The starting design was a 68-residue minibinder that laid two helices across a largely helical face of its target, a GatB/YqeY domain-containing protein from the Bacteroidota/Chlorobiota group. Every structure and binding outcome described here was computed, not measured.

Target sequence: MSLKQSIEAEIKNAMRSKDKDRLRALRSIKSMIMLEETKGSEKGMTEDEEIKLLTKAAKQRRDSLEIYEQQGREDLAATEQSELDIINEFLPKQLSEEELEGELKAIITEVGAEGPKDMGKVMGVATKKLAGKADGKMISQKVKQLLS

Starting binder sequence: GPLTEEEAFAELDRLEEYAVRILRSYRRRGKDIESVYDALARRFEEFFRSDDPAADVETLESEIEALQ

The two are predicted to dock like this:
């Protein structure tokens, strides 16, 4: 089942349950899918393209969440967190910080990275292997920490 | 009177289709689709964050028309 089909099914479920917050989040994802499909081939999006789309959407919510938390706007932060949770339902299971660190240490060993000059090499492998499983900012921060 | 939230979301279906037609037209003509895509995506995201969907639907429509 494609992402678009999964989203459309969840929209129907949210309408039946009258879950307005969930419905709005799903509608937002649907709009992104419709626009993104105009950029690709007529075959539709690949699984990798679907993950990239959802990862971008999740990043936008995390960035907004950080801003609202810094402003003390807990009402707006709660909305961003709820939408982020909904987007994560369609992504692979997210890694914990401990799991992420373990994966990155394995990648560092595999590519023979020795220090900060190897950051690009590690990031190239990590972004592919961990696509959709962790926030890209967290990946880069942890890699920088591990190579320092 | 003003649109209800449900009516605003119904208008959104029409505007989504309109935006898709604009993007497909740009693509057929070999124009730079990425900047138009980014503008449309931003406007739809702002709409979904709106406290006043009825007012923002009119703004969204105007912004889409300007990209034609």

At the center of the interface, the binder's Val20, Leu23, Leu40 and Phe44 covered a patch formed by target Ser31, Met34, Leu35 and Thr38, while binder Phe48 lay against target Arg27, Ser28 and Ser31. Salt bridges surrounded this core. On the binder's first helix, Glu5 paired with target Arg24, and Asp13 and Glu16 with target Arg27. On its second, Glu34 paired with target Lys39, and Arg49 with target Glu80 and Glu83. Each round edited the best design so far, called the reference, and was judged against it.

Round 1 introduced p.Phe9Gln on the first helix, where the ring had rested on target Arg24. After this edit, the predicted affinity was about the same. Gln9 hydrogen-bonded to target Lys12 and the binder shifted, giving up salt bridges to target Arg24 and Arg27. New contacts with target Lys12 and Met15 may have offset that loss. The starting design remained the reference.

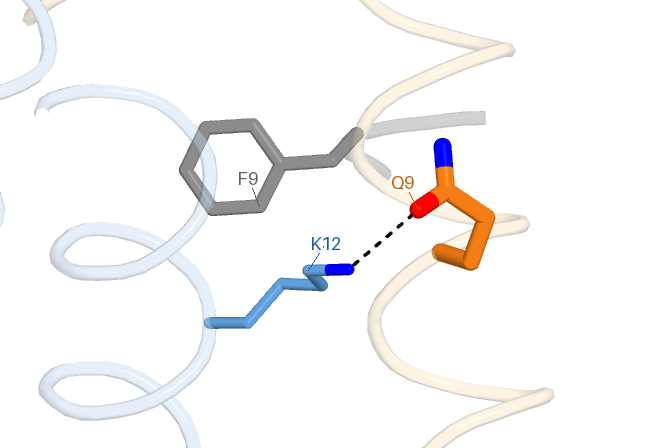
The p.Phe9Gln edit near target Lys12, with the old binder laid onto the new pose, the old side chain gray, the new one orange and target residues blue. The close-ups each come from a single predicted structure, whose polar contacts are dashed; the description keeps to bonds found in a majority of the models.

Round 2 combined p.Val20Pro and p.Phe48Lys, replacing a valine that touched target Met34 and Thr38 and a ring that touched target Arg27, Ser28 and Ser31. In this variant, predicted recognition was far poorer than in the reference. No reliable binding arrangement emerged. Proline within a helix is a plausible cause, because it interrupts backbone hydrogen bonding, but neither edit was tested alone.

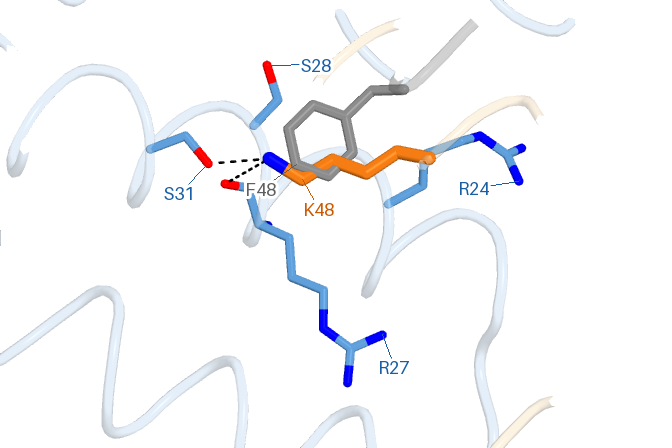
The p.Phe48Lys edit with target Arg24, Arg27, Ser28 and Ser31.

Round 3 replaced the same ring through p.Phe48Arg alone. In the modelled complex, the variant bound about as favorably as the reference. Arg48 still lay against target Arg27 and Ser28 and hydrogen-bonded to Ser31, suggesting that its long side chain could stand in for the ring.

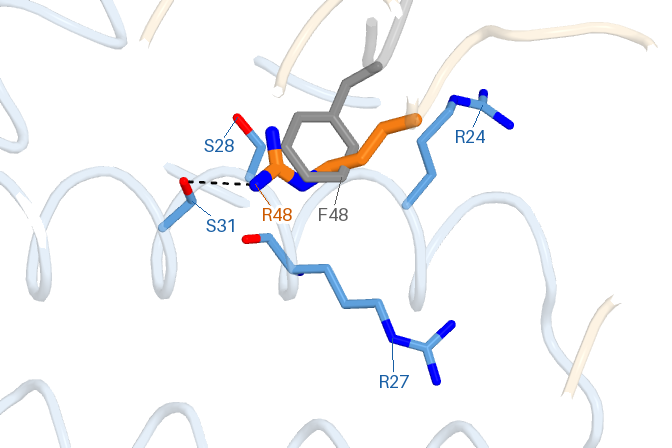
The p.Phe48Arg edit beside target Arg24, Arg27, Ser28 and Ser31.

In round 4, p.Glu45Gly removed a second-helix side chain that only grazed target Gln60 and Arg61. Afterward, the computed affinity was essentially unchanged. Gly45 made no lasting contact, so the glutamate had probably offered little net benefit.

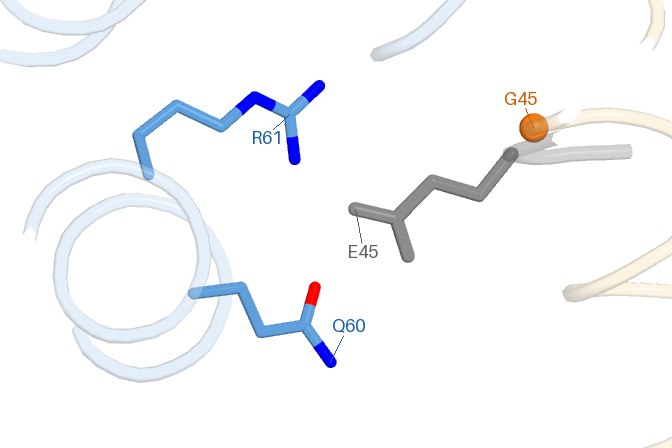
The p.Glu45Gly edit near target Gln60 and Arg61.

Round 5 applied p.Phe48Leu to the ring lying over target Arg27, Ser28 and Ser31. Predicted recognition was roughly equal to that of the reference, and the edit was not kept. Leu48 touched target Arg24, Arg27 and Ser28, again implying that this site did not require an aromatic group.

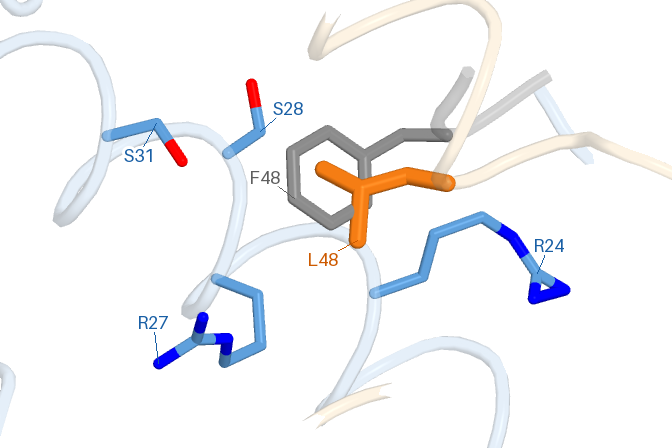
The p.Phe48Leu edit with target Arg24, Arg27, Ser28 and Ser31.

In round 6, p.Asp38Glu lengthened a second-helix acid that had no persistent target contact. The variant was predicted to bind about as well as the reference. Glu38 found no steady partner either, and preserving the charge presumably left little to distinguish them.

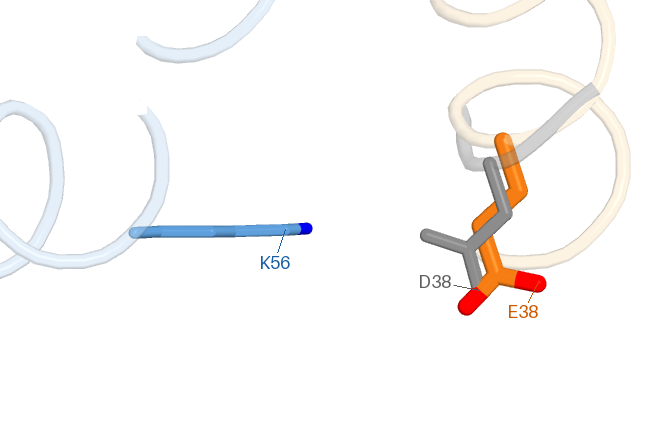
The p.Asp38Glu edit near target Lys56.

Round 7 tested p.Val20Ile, enlarging the side chain that sat on target Met34 and Thr38. After the edit, the expected affinity was much the same. Ile20 touched Met34 but no longer Thr38, so the extra carbon apparently added no useful packing.

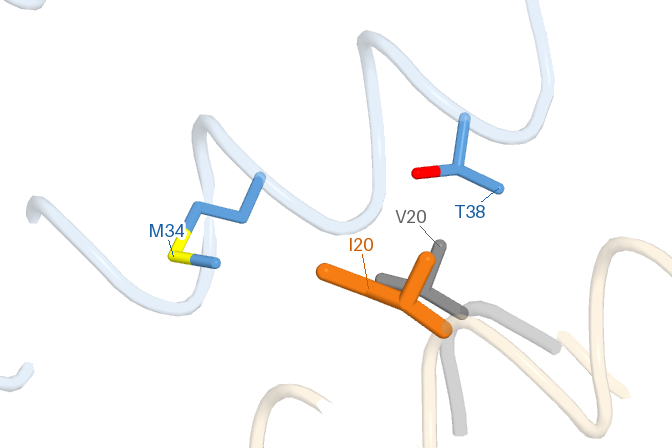
The p.Val20Ile edit beside target Met34 and Thr38.

In round 8, p.Phe44Tyr added a hydroxyl to the central second-helix ring, which rested on target Ser31. In this variant, modelled recognition was poorer than in the reference. The binder could not be placed with confidence, leaving no contacts to explain the result, although burying a hydroxyl without a partner is generally costly.

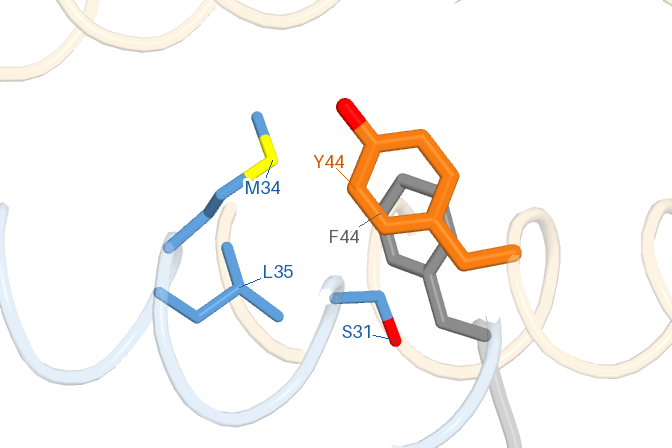
The p.Phe44Tyr edit with target Ser31, Met34 and Leu35.

Round 9 paired p.Glu16Met with p.Glu45Ala. Binder Glu16 had formed a salt bridge with target Arg27, hydrogen-bonded to Ser31 and leaned on Ser31 and Met34, whereas binder Glu45 merely brushed target Gln60 and Arg61. In the modelled complex, the variant bound more favorably, and it became the reference. Met16 retained the packing on target Ser31 and Met34 without the polar bonds, and Ala45 had no steady contact. Methionine may have filled the site without the cost of stripping water from a carboxylate, but the gain could not be assigned to either edit alone.

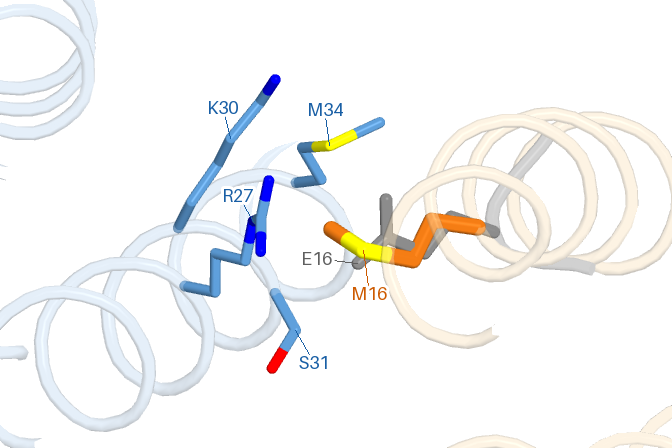
The p.Glu16Met edit among target Arg27, Lys30, Ser31 and Met34.

Round 10 added p.Ala41Val on the second helix, where alanine scarcely reached target Leu35. After this edit, the predicted affinity was lower. Val41 did press against Leu35, but binder Phe9 lost its contact with target Arg24. The branched side chain may have crowded a close approach between the proteins, or suited the helix less well.

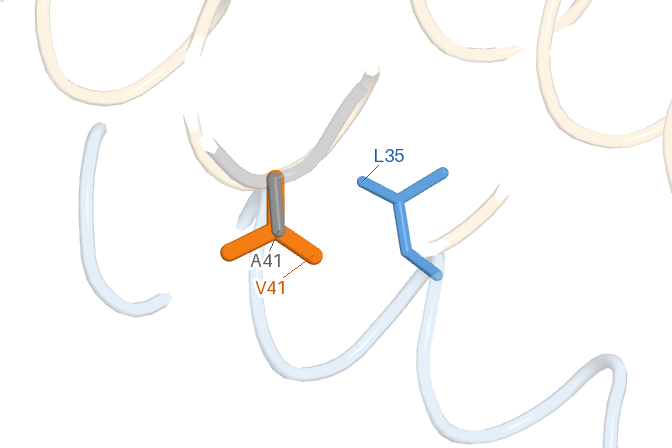
The p.Ala41Val edit beside target Leu35.

In round 11, p.Leu23Tyr replaced a first-helix leucine that touched target Thr38. Computed recognition was poorer than in the reference. Tyr23 maintained that contact, but binder Val20 lost touch with target Met34, suggesting that the larger ring disturbed neighboring packing.

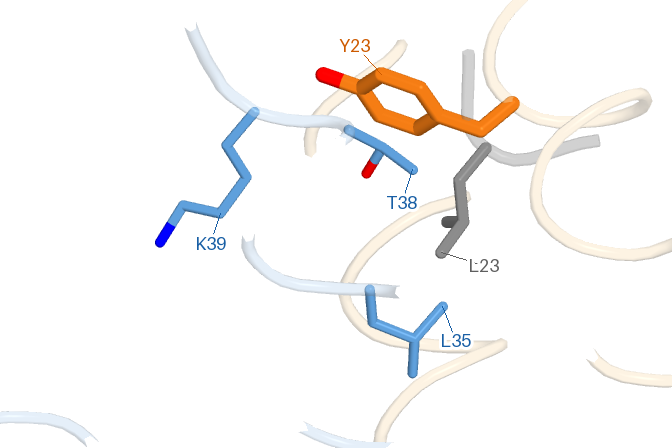
The p.Leu23Tyr edit with target Leu35, Thr38 and Lys39.

Round 12 repeated p.Phe48Leu, now alongside binder Met16 and Ala45, where the ring still lay on target Arg27, Ser28 and Ser31. The variant was predicted to bind more favorably and became the reference. Leu48 touched target Arg27 and Ser28. Elsewhere, binder Asp13 gained a salt bridge to target Lys30 and binder Leu40 met target Leu35, while binder Phe9 lost its packing. The smaller residue may have let the helices settle differently. Since the same edit had been neutral in round 5, its value appeared to depend on the surrounding sequence.

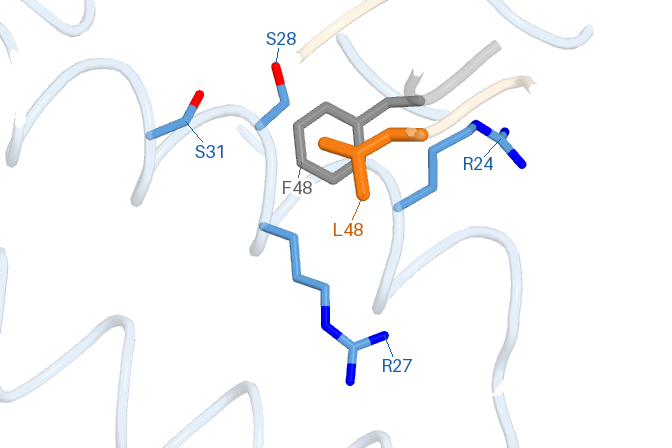
The p.Phe48Leu edit beside target Arg24, Arg27, Ser28 and Ser31.

In round 13, p.Leu48Asp exchanged that leucine, seated on target Arg27 and Ser28, for a short acid. After the edit, the computed affinity was lower. Asp48 touched target Ser28 and hydrogen-bonded to Ser31, but the binder shifted and lost salt bridges to target Lys20 and Lys39. Unlike phenylalanine, leucine or arginine, aspartate probably offered too little hydrocarbon surface to lie along target Arg27.

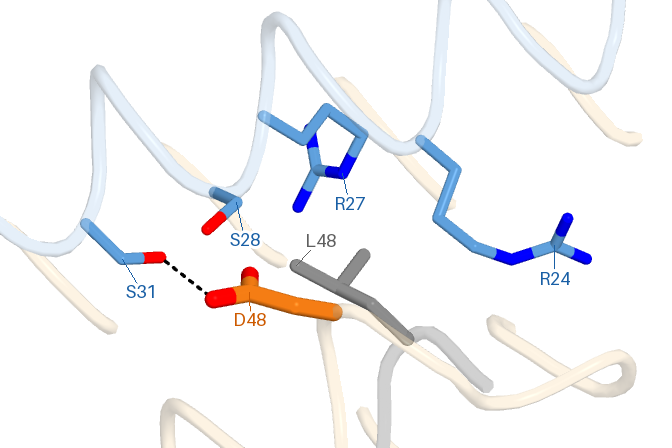
The p.Leu48Asp edit with target Arg24, Arg27, Ser28 and Ser31.

Round 14 introduced p.Arg49Ile. The arginine had formed salt bridges with target Glu80 and Glu83, while touching target Arg24 and lying near the similarly charged Arg61. In this variant, predicted recognition was far poorer than in the reference. Ile49 only grazed target Arg24. Pairing with the acidic patch had apparently been worth much more than any repulsion from nearby arginines had cost.

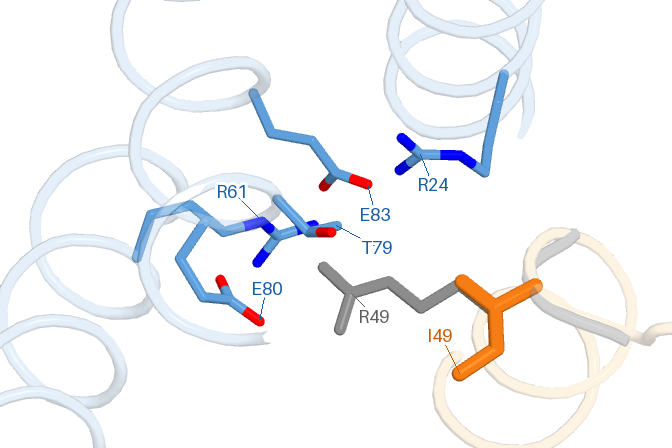
The p.Arg49Ile edit among target Arg24, Arg61, Thr79, Glu80 and Glu83.

In round 15, p.Phe9Asn replaced a ring that by then only skimmed target Arg27. In the modelled complex, the variant bound less favorably than the reference. Asn9 lay against target Arg27 and made a backbone hydrogen bond with it, while the binder's own Arg27 lost contact with target Lys39. These changes did not clearly explain the decline.

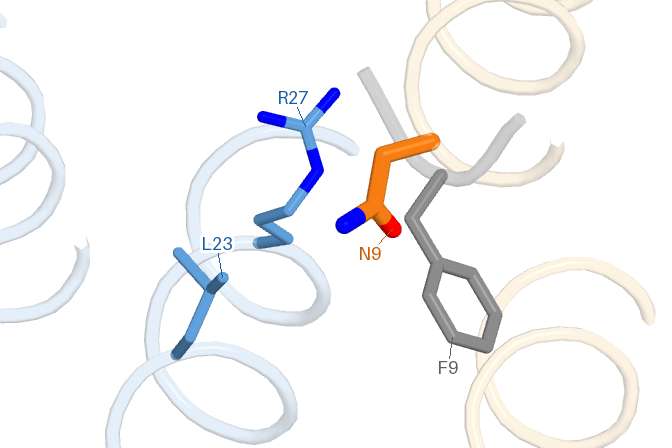
The p.Phe9Asn edit near target Leu23 and Arg27.

Round 16 tested p.Ala45Arg, where alanine had no lasting contact with the target. After this edit, the predicted affinity was higher, and the variant became the reference. Arg45 hydrogen-bonded to target Gln60, despite approaching the positive charge of target Arg61. Its length and hydrogen-bond donors probably supplied an interaction that glutamate, glycine and alanine had not.

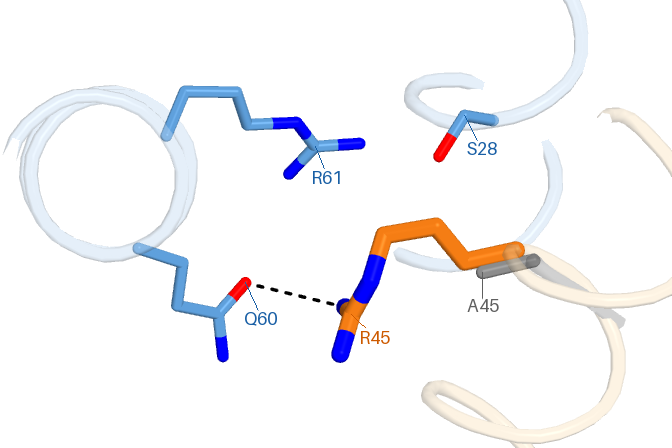
The p.Ala45Arg edit with target Ser28, Gln60 and Arg61.

Round 17 combined p.Leu23Gln and p.Leu40Phe, changing leucines that touched target Thr38 and Leu35, respectively. Modelled recognition was far poorer than in the reference. No dependable placement of the binder was found. Added polarity at position 23, added bulk at position 40, or both could have disrupted the nonpolar core.

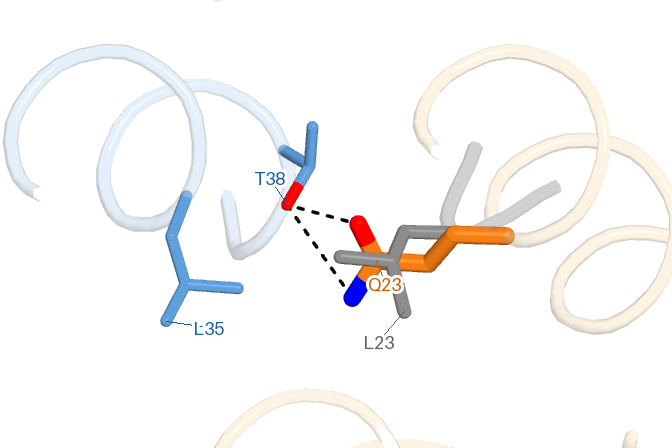
The p.Leu23Gln edit beside target Leu35 and Thr38.

In round 18, p.Ile33Leu altered a second-helix residue that had no steady target contact in the reference. The variant was computed to bind about as favorably. Leu33 also stayed clear of the target, which probably made this exchange of isomers unimportant, and it was not retained.

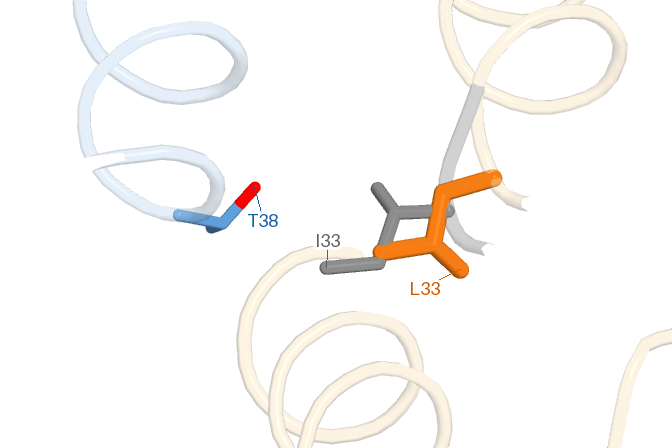
The p.Ile33Leu edit near target Thr38.

Round 19 introduced p.Tyr37Arg on the second helix, where the ring had leaned on target Lys39. After this edit, the predicted affinity was about the same, and the reference stood. Arg37 touched target Leu35 and Lys39, so added packing may have balanced repulsion from the lysine.

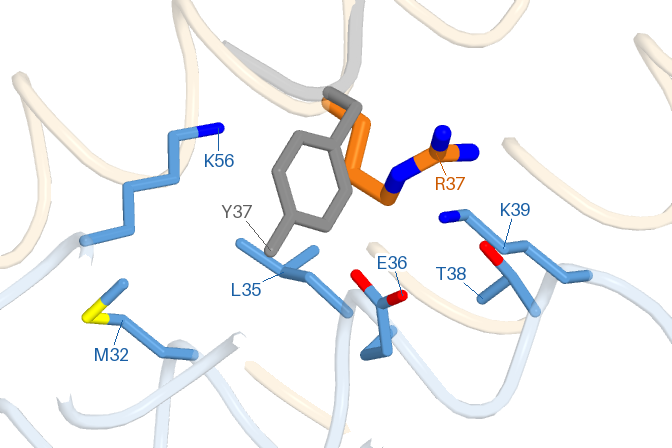
The p.Tyr37Arg edit among target residues including Leu35, Glu36 and Lys39.

The best design overall was the reference established in round 16. It differed from the start by p.Glu16Met, p.Glu45Arg (by way of alanine) and p.Phe48Leu, and it was predicted to bind far better, with a confidently modelled interface.

Final binder sequence: GPLTEEEAFAELDRLMEYAVRILRSYRRRGKDIESVYDALARRFREFLRSDDPAADVETLESEIEALQ

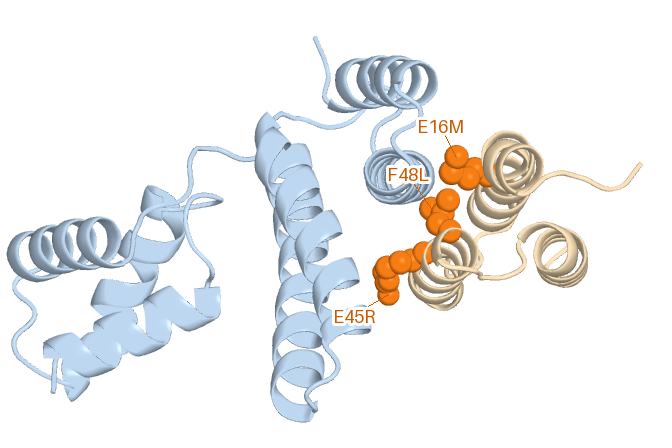
The whole final complex, with the target pale blue, the binder pale orange and side chains that differ from the start shown as orange spheres.

The predictions favored a binder that covered the target surface from Arg27 to Thr38 with closely fitted nonpolar side chains. On the binder, that meant methionine at 16 (introduced only with another edit), valine or isoleucine at 20, leucine at 23 and 40, a small alanine at 41 and phenylalanine at 44. Position 48 needed enough hydrocarbon to lie along target Arg27, with leucine preferred in the later sequence.

Around that core, the predictions favored long polar side chains, above all binder Arg49 facing target Glu80 and Glu83, along with binder Arg45 reaching target Gln60. Binder acids at 5, 6, 13, 34 and 38 complemented target Lys20, Arg27, Lys30, Lys39 and Lys56, respectively, and binder Arg27 hydrogen-bonded to the backbone of target Thr38 and Gly40. Binder positions 33, 37 and 38 tolerated the edits tried. The changes to avoid, by the same predictions, were loss of the salt bridges at 49, aspartate at 48, asparagine at 9, valine at 41 and tyrosine at 23 or 44, as well as proline at 20 combined with lysine at 48, and glutamine at 23 combined with phenylalanine at 40.